Tuning a nanobody against a DUF7352 protein

The target is a DUF7352 domain-containing protein from Pseudomonadota: MTSTVWKATLQLRDVQDITVPEGAEMLTAREQHGQVCVWFKCDPLALKVKRRIALVGTGHPAPDDARYLGSAHLDGGHLILHVFERGAS

The starting binder is a 122-residue nanobody: QVQLQESGGGLVQAGGSLRLSCAASGTLFNIISRGWYRQAPGKERELVASIFKRGSTNYADSVKGRFTISRDNAKNTVYLQMNSLKPEDTAVYYCAVLRWGSSPYSFLKTYWGQGTQVTVSS

Predicted complex (target, then binder):
Amino acid sequence: MTSTVWKATLQLRDVQDITVPEGAEMLTAREQHGQVCVWFKCDPLALKVKRRIALVGTGHPAPDDARYLGSAHLDGGHLILHVFERGAS
Amino acid sequence: QVQLQESGGGLVQAGGSLRLSCAASGTLFNIISRGWYRQAPGKERELVASIFKRGSTNYADSVKGRFTISRDNAKNTVYLQMNSLKPEDTAVYYCAVLRWGSSPYSFLKTYWGQGTQVTVSS
Repeated sequence: MTSTVWKATLQLRDVQDITVPEGAEMLTAREQHGQVCVWFKCDPLALKVKRRIALVGTGHPAPDDARYLGSAHLDGGHLILHVFERGAS
Repeated sequence: QVQLQESGGGLVQAGGSLRLSCAASGTLFNIISRGWYRQAPGKERELVASIFKRGSTNYADSVKGRFTISRDNAKNTVYLQMNSLKPEDTAVYYCAVLRWGSSPYSFLKTYWGQGTQVTVSS
């Protein structure tokens, strides 16, 4: 099985689910071309599952049960969103 | 509360143009961005164009070079100029405003308009 790196483009929402291959390893989140993106290492042949992502602004409460993936700098640095994966069973 | 009124939708022949307008009223401070989304039957709602508070714009790849988002801050209105329309552009178009919310667990609050139908015939 050969793993690869895929990208998901996020919506600007507090909480959202993304569909990724099961067992995907979340690598990083950052801005690309004005959008918030998450990259992950995965087996492209694995069945798809939902993973929960939260976006948090600077100065707002961060989720306690979450893993930090990175931050996106939007609108020329005037909007900064911190990206977390919420705990999943 | 933000209220959004879209206008400018309708039926147009392929290659034609339409201009959508969205007037916003209500609580208009702490705006992050304004924009347009669309939803065709059987498909998910997708971003078409957005404009951030400081003027950065985003466009879906499928509309780049054909659509232009602009705004008139004095009228609290955003516009979508749609040129070179294709049948694939047929959808309900929704105006959206994204603002900072006040809830500890709802910091990004999106308000939606009722939607306006755009139909592009061949």

Residues are numbered sequentially along each chain, without an antibody scheme. The target site combines leucines (Leu12, Leu55, Leu79, Leu81) with polar residues, including two loop aspartates, Asp14 and Asp75. The binder's CDR2 loop meets target Asp75 and Gly34, while its CDR3 loop reaches target Asp14, His60 and the leucines. All structures and binding outcomes here are computed, not measured.

Each mutant is built on the baseline, the best design so far.

1. Problem: Would S56Q/Y105H make a stronger or weaker binder? Solution: Stronger, by prediction. Binder Ser56 already hydrogen-bonds to target Asp75. The longer Gln56 stays bonded to that residue, touches target Gly34 and adds a hydrogen bond to Glu31. The backbones of binder Lys53 and Gly55 also bond to target Asp75. Position 105 only grazes the target either way, so glutamine seems the likelier contributor, though it is not tested alone. Both changes enter the baseline.

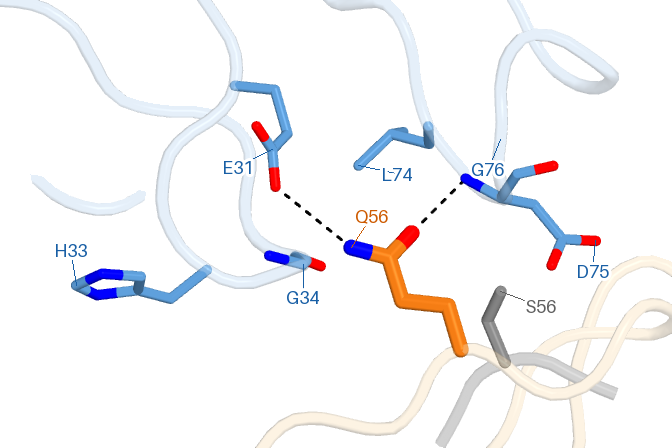
S56Q near target Glu31, Gly34 and Asp75, with the old side chain gray, the new one orange and target residues blue. The close-ups each come from a single predicted structure, whose polar contacts are dashed; only those that persist from model to model count as bonds in the text.

2. Problem: Is G55D/F107E harmful or helpful? Solution: Very harmful, the prediction says. Binder Phe107 rests against target His60 and Pro61 and bonds through its backbone to Asp14. Glu107 gives this up and puts a negative charge beside that aspartate, which probably repels it. Binder positions 53 and 55 also lose their backbone bonds to target Asp75. The baseline stays.

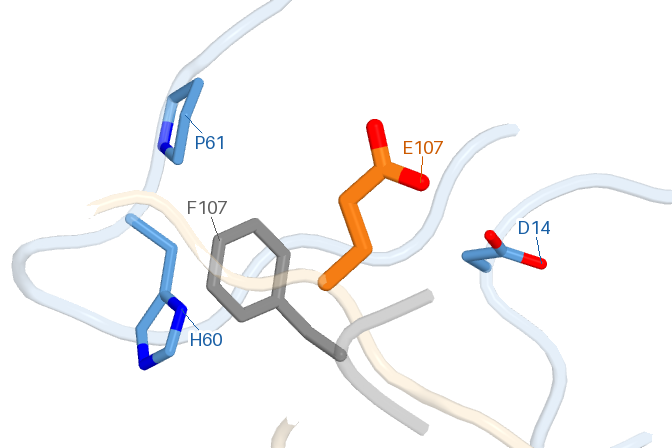
F107E with target Asp14, His60 and Pro61.

3. Problem: What would N58A/L108F do to target engagement? Solution: Stronger engagement is predicted. Binder Phe108 keeps the leucine's contacts with target Leu12, Arg13, Asp14 and Leu55 and extends to Leu81, suggesting that a ring covers this greasy patch better. Binder Ala58 still touches target Gly34. Both positions shed a hydrogen bond here, apparently an affordable cost, and both changes carry forward.

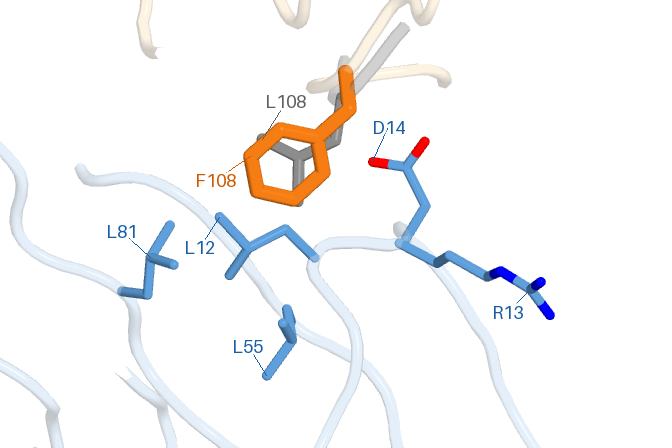
L108F among target Leu12, Arg13, Asp14, Leu55 and Leu81.

4. Problem: With F52Q/F107I, would you call the binder stronger or weaker? Solution: Much weaker, as modelled. Binder Gln52 gains a bond to the target's Asp75 backbone but loses the ring's contacts with Leu12, Gly34 and Leu79. In this baseline, binder Phe107 spans target Gly57, His60, Leu79 and Leu81, whereas isoleucine lies against just Val56 and His60. Both changes withdraw from target leucines, a plausible cause, and neither is kept.

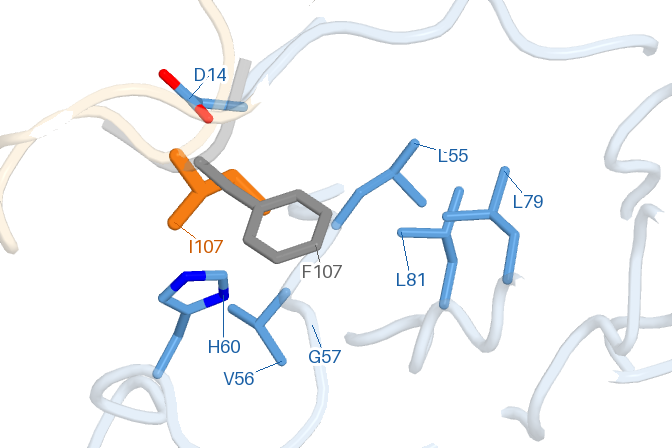
F107I with target Val56, Gly57, His60, Leu79 and Leu81.

5. Problem: Does F107Y/F108G help or harm? Solution: It is predicted to do great harm. Binder Gly108 has no side chain and makes no lasting contact. Tyr107 takes over the patch that Phe108 covered, leaving target Gly57, His60 and Leu79. One ring apparently cannot do the work of two, and the baseline stands.

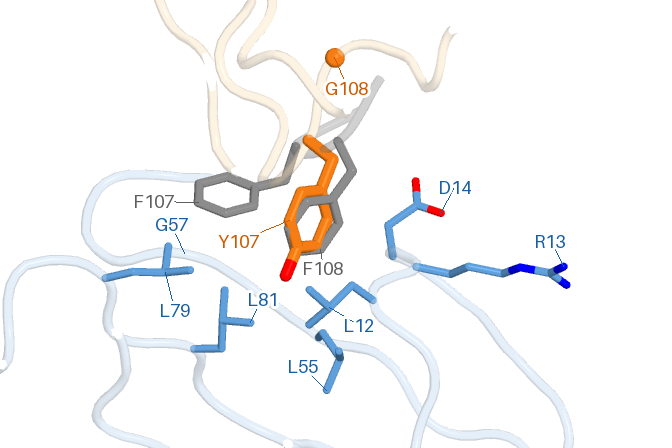
F107Y/F108G with target Leu12, Asp14, Leu55, Leu79 and Leu81.

6. Problem: Can you predict the effect of R54K/A58H on engagement? Solution: Expect much weaker engagement. Binder Lys54 preserves the arginine's charge and contacts. Binder His58 forms hydrogen bonds to target Gln35 and the His33 backbone, while binder framework residue Leu47 loses touch with that glutamine. Histidine may be too bulky here, but the contacts do not explain so large a drop. Both changes are discarded.

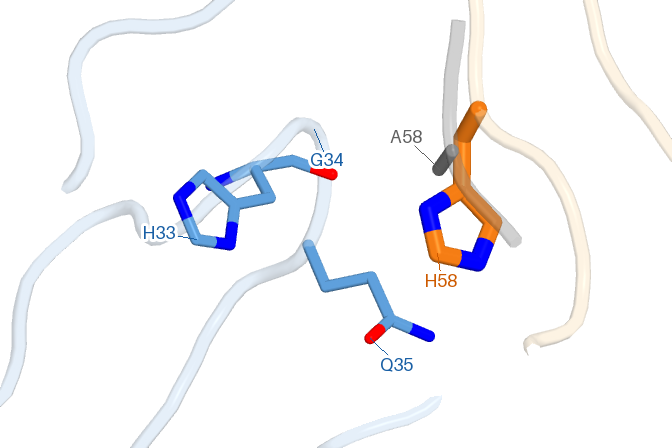
A58H beside target His33, Gly34 and Gln35.

7. Problem: Would R54G/P104R give a stronger or weaker binder? Solution: Neither; predicted binding is comparable. Binder Gly54 gives up side-chain contact with target Asp75 and His78 but retains the backbone bond to Asp75, which may matter more than the arginine does. Binder Pro104 only brushes the target, and Arg104 finds no stable partner. The baseline is unchanged.

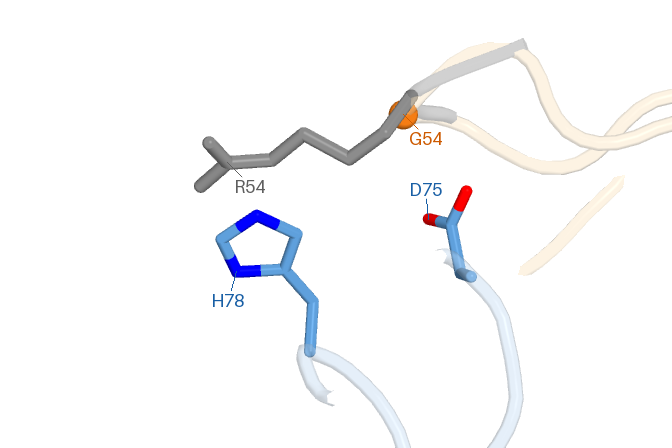
R54G beside target Asp75 and His78.

8. Problem: Is F107L/F108Y harmful or helpful? Solution: Harmful, going by the prediction. Binder Leu107 keeps the backbone bond to target Asp14 but no longer reaches Gly57, Leu79 or Leu81. Binder Tyr108 loses target Leu12 and Leu55. A smaller side chain and an added hydroxyl may each cover the leucines less well, so the mutant is set aside.

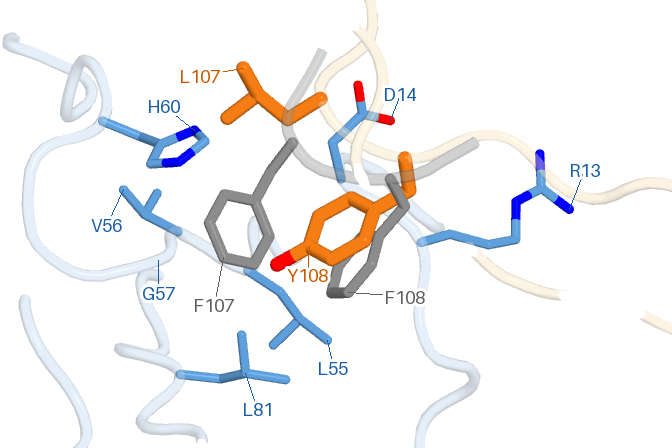
F107L/F108Y with target Asp14, Leu55, His60 and Leu81.

9. Problem: How would R54F/W100R affect engagement? Solution: It is computed to strengthen. Binder Phe54 touches target Asp75 and His78, just as arginine did. Binder Trp100 lay against target Leu79, while Arg100 has no persistent contact. The new ring may suit the target histidine, and arginine may suit an exposed position, but the contacts alone do not explain the gain. Both changes join the baseline.

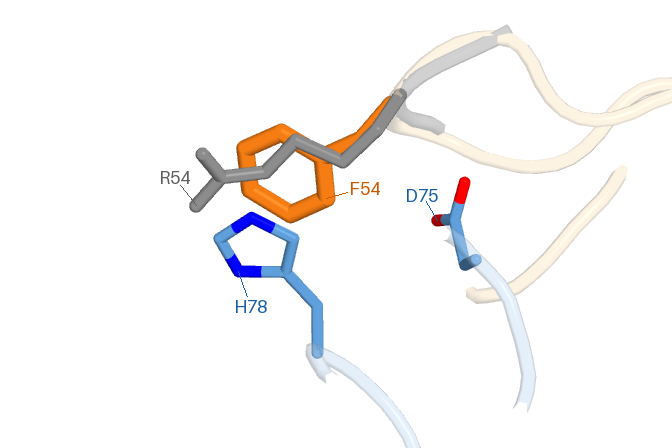
R54F beside target Asp75 and His78.

10. Problem: If F107G/F108L were made, would binding be stronger or weaker? Solution: Far weaker, by prediction. The binder's two rings cover target Leu12, Leu55, Leu79 and Leu81, and both residues now bond through their backbones to target Asp14. Their replacements merely skim the surface, and the nanobody shifts position, suggesting that the pair anchors it. The phenylalanines stay.

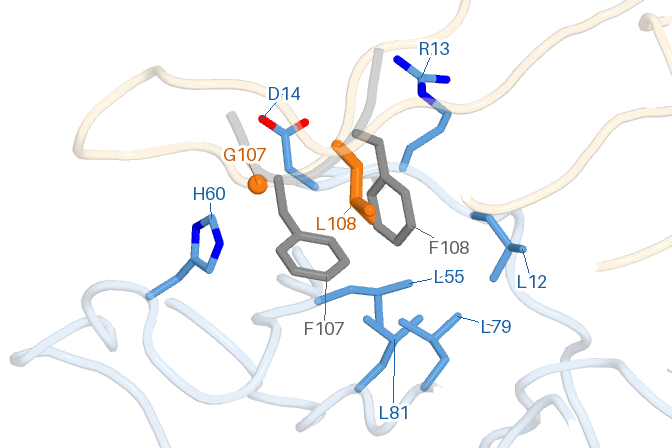
F107G/F108L with target Leu12, Asp14, Leu55, His60 and Leu81.

11. Problem: Does P104D/F107Y help or harm? Solution: Neither, as modelled. Binder Asp104 touches target Pro61 as proline does in this baseline, and binder Tyr107 reproduces the phenylalanine's contacts. Tyrosine thus seems tolerated here, which points to the missing ring at 108 as the trouble in mutant 5. The baseline holds.

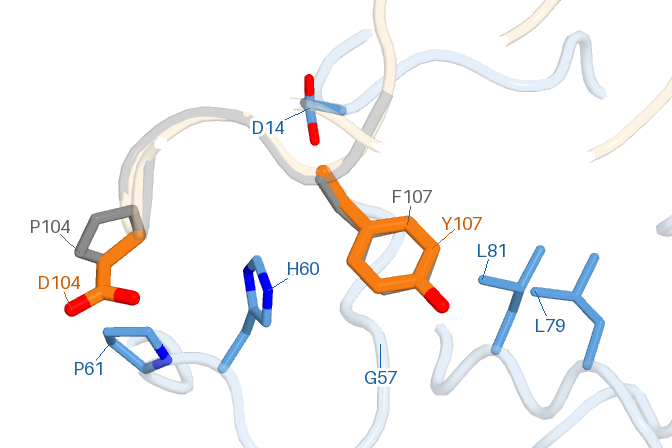
P104D/F107Y with target Asp14, His60, Pro61, Leu79 and Leu81.

12. Problem: What follows from G55H/S106R for engagement? Solution: Little change is predicted. Binder His55 keeps the bond to target Asp75, a backbone interaction that evidently does not require glycine. Binder Arg106 loses the serine's hydrogen bond to target Asp14 and forms no salt bridge despite the opposite charges. That bond looks dispensable, but neither change is adopted.

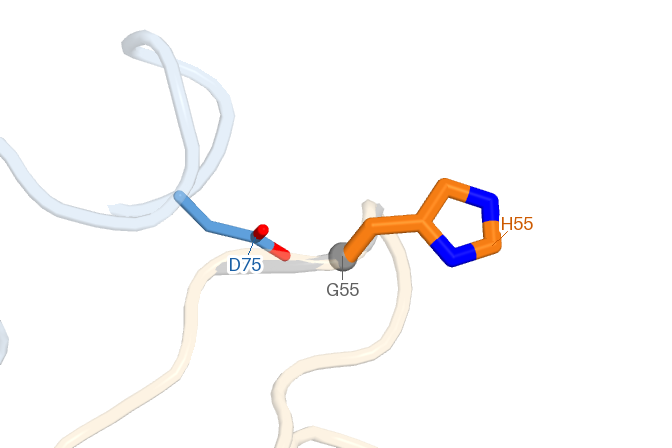
G55H beside target Asp75.

13. Problem: Would you call F52H/K53H a stronger or weaker binder? Solution: Weaker, the prediction says. Binder His53 retains the backbone bond to target Asp75. Binder His52 gains a bond to the target's Gly34 backbone but loses Leu12, Leu74 and Leu79. As with glutamine earlier, a polar side chain at 52 seems a poor match for these leucines, although neither is tested alone. The pair is dropped.

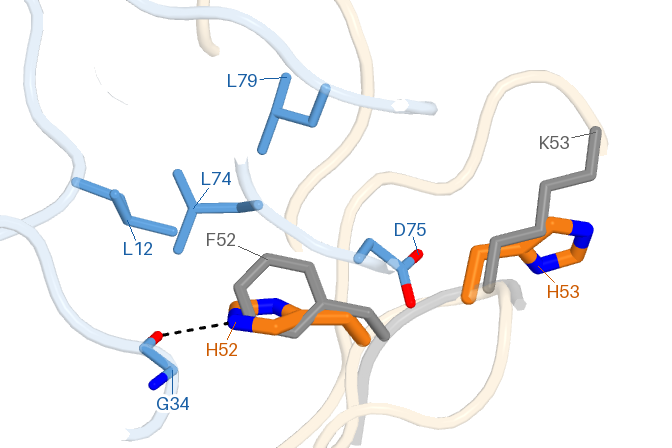
F52H/K53H with target Leu12, Gly34, Leu74, Asp75 and Leu79.

14. Problem: Is A58I/F107W harmful or helpful? Solution: Harmful, as computed. Binder Trp107 hydrogen-bonds to target His60 but leaves Leu79 and Leu81, perhaps because its double ring is too large to settle there. Binder Ile58 adds contact with target Gln35, while nearby binder Gln56 loses target Glu31 and Gly34. Extra bulk at either position could be responsible, and the baseline remains.

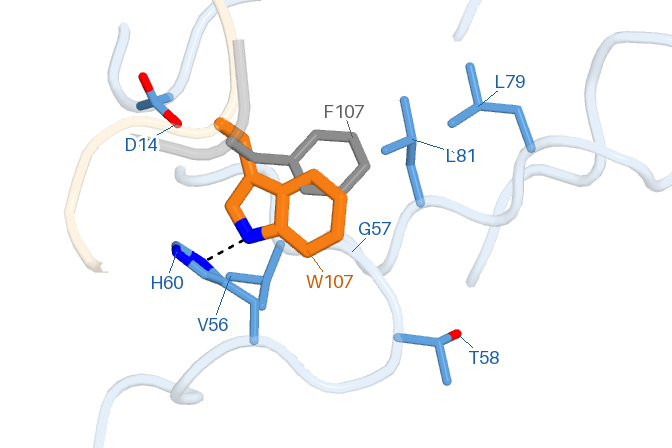
F107W with target Gly57, His60, Leu79 and Leu81.

15. Problem: What would you predict for engagement after A58N/F107R? Solution: Expect it to weaken sharply. Binder Arg107 forms a salt bridge with target Asp14 but gives up the backbone bond and the surface the ring covered. Binder Ser106 also loses its bond to that aspartate, and binder Phe108 loses target Leu55. Binder Asn58 touches target Gln35 instead of Gly34. The charge pair apparently cannot repay these losses, and neither change is kept.

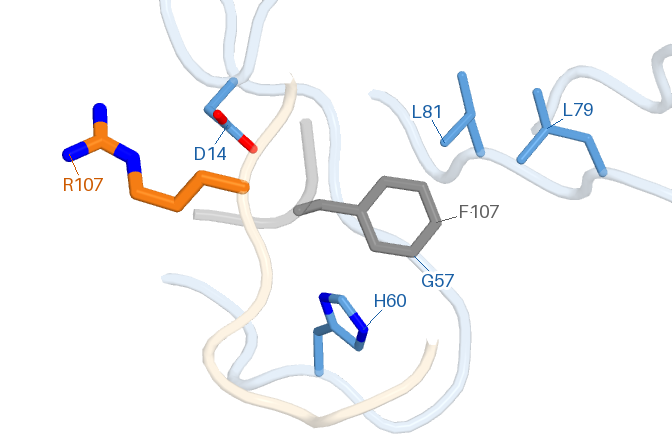
F107R with target Asp14, Gly57, His60, Leu79 and Leu81.

16. Problem: Would F54G/Q56S leave the binder stronger or weaker? Solution: Weaker, by prediction. Binder Gly54 no longer lies against target Asp75 and His78, and binder Ser56 falls short of target Glu31 and Gly34. The backbone bonds from binder Lys53 and Gly55 to target Asp75 also disappear. This mirrors mutant 1 and suggests that Gln56 helps seat the loop, though the lost ring may contribute too. The baseline is retained.

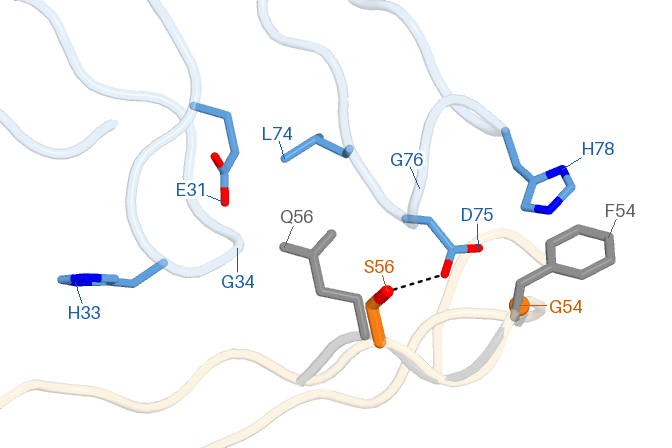
F54G/Q56S with target Glu31, Gly34, Asp75 and His78.

The best design is mutant 9, which carries R54F/S56Q/N58A/W100R/Y105H/L108F relative to the start. It is predicted to bind far better than the starting nanobody, with a confidently modelled interface.

Its sequence is: QVQLQESGGGLVQAGGSLRLSCAASGTLFNIISRGWYRQAPGKERELVASIFKFGQTAYADSVKGRFTISRDNAKNTVYLQMNSLKPEDTAVYYCAVLRRGSSPHSFFKTYWGQGTQVTVSS

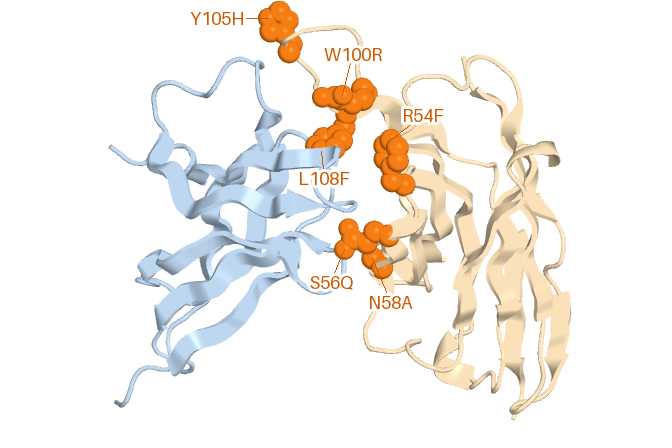
The final complex, with the target pale blue, the binder pale orange and side chains that differ from the start as orange spheres.

What does this target want from a binder? The predictions favor aromatic rings over its leucines: phenylalanine at binder positions 52 and 108, and phenylalanine or tyrosine at 107. They also favor backbone hydrogen bonds to its aspartates, from binder residues 53 to 56 for target Asp75 and from 107 and 108 for target Asp14. Around this core, the preferred binder has Gln56 reaching target Glu31, Phe54 against target His78 and a small Ala58 beside target Gly34.

Because the changes come in pairs, these individual preferences are inferences. The predictions argue against polar side chains at binder position 52, bulk at 58, and charged, smaller or oversized replacements at 107. Every mutant that gives up Phe108 also fares worse. Above all, they disfavor trading contact with the target's leucines for an extra hydrogen bond or salt bridge.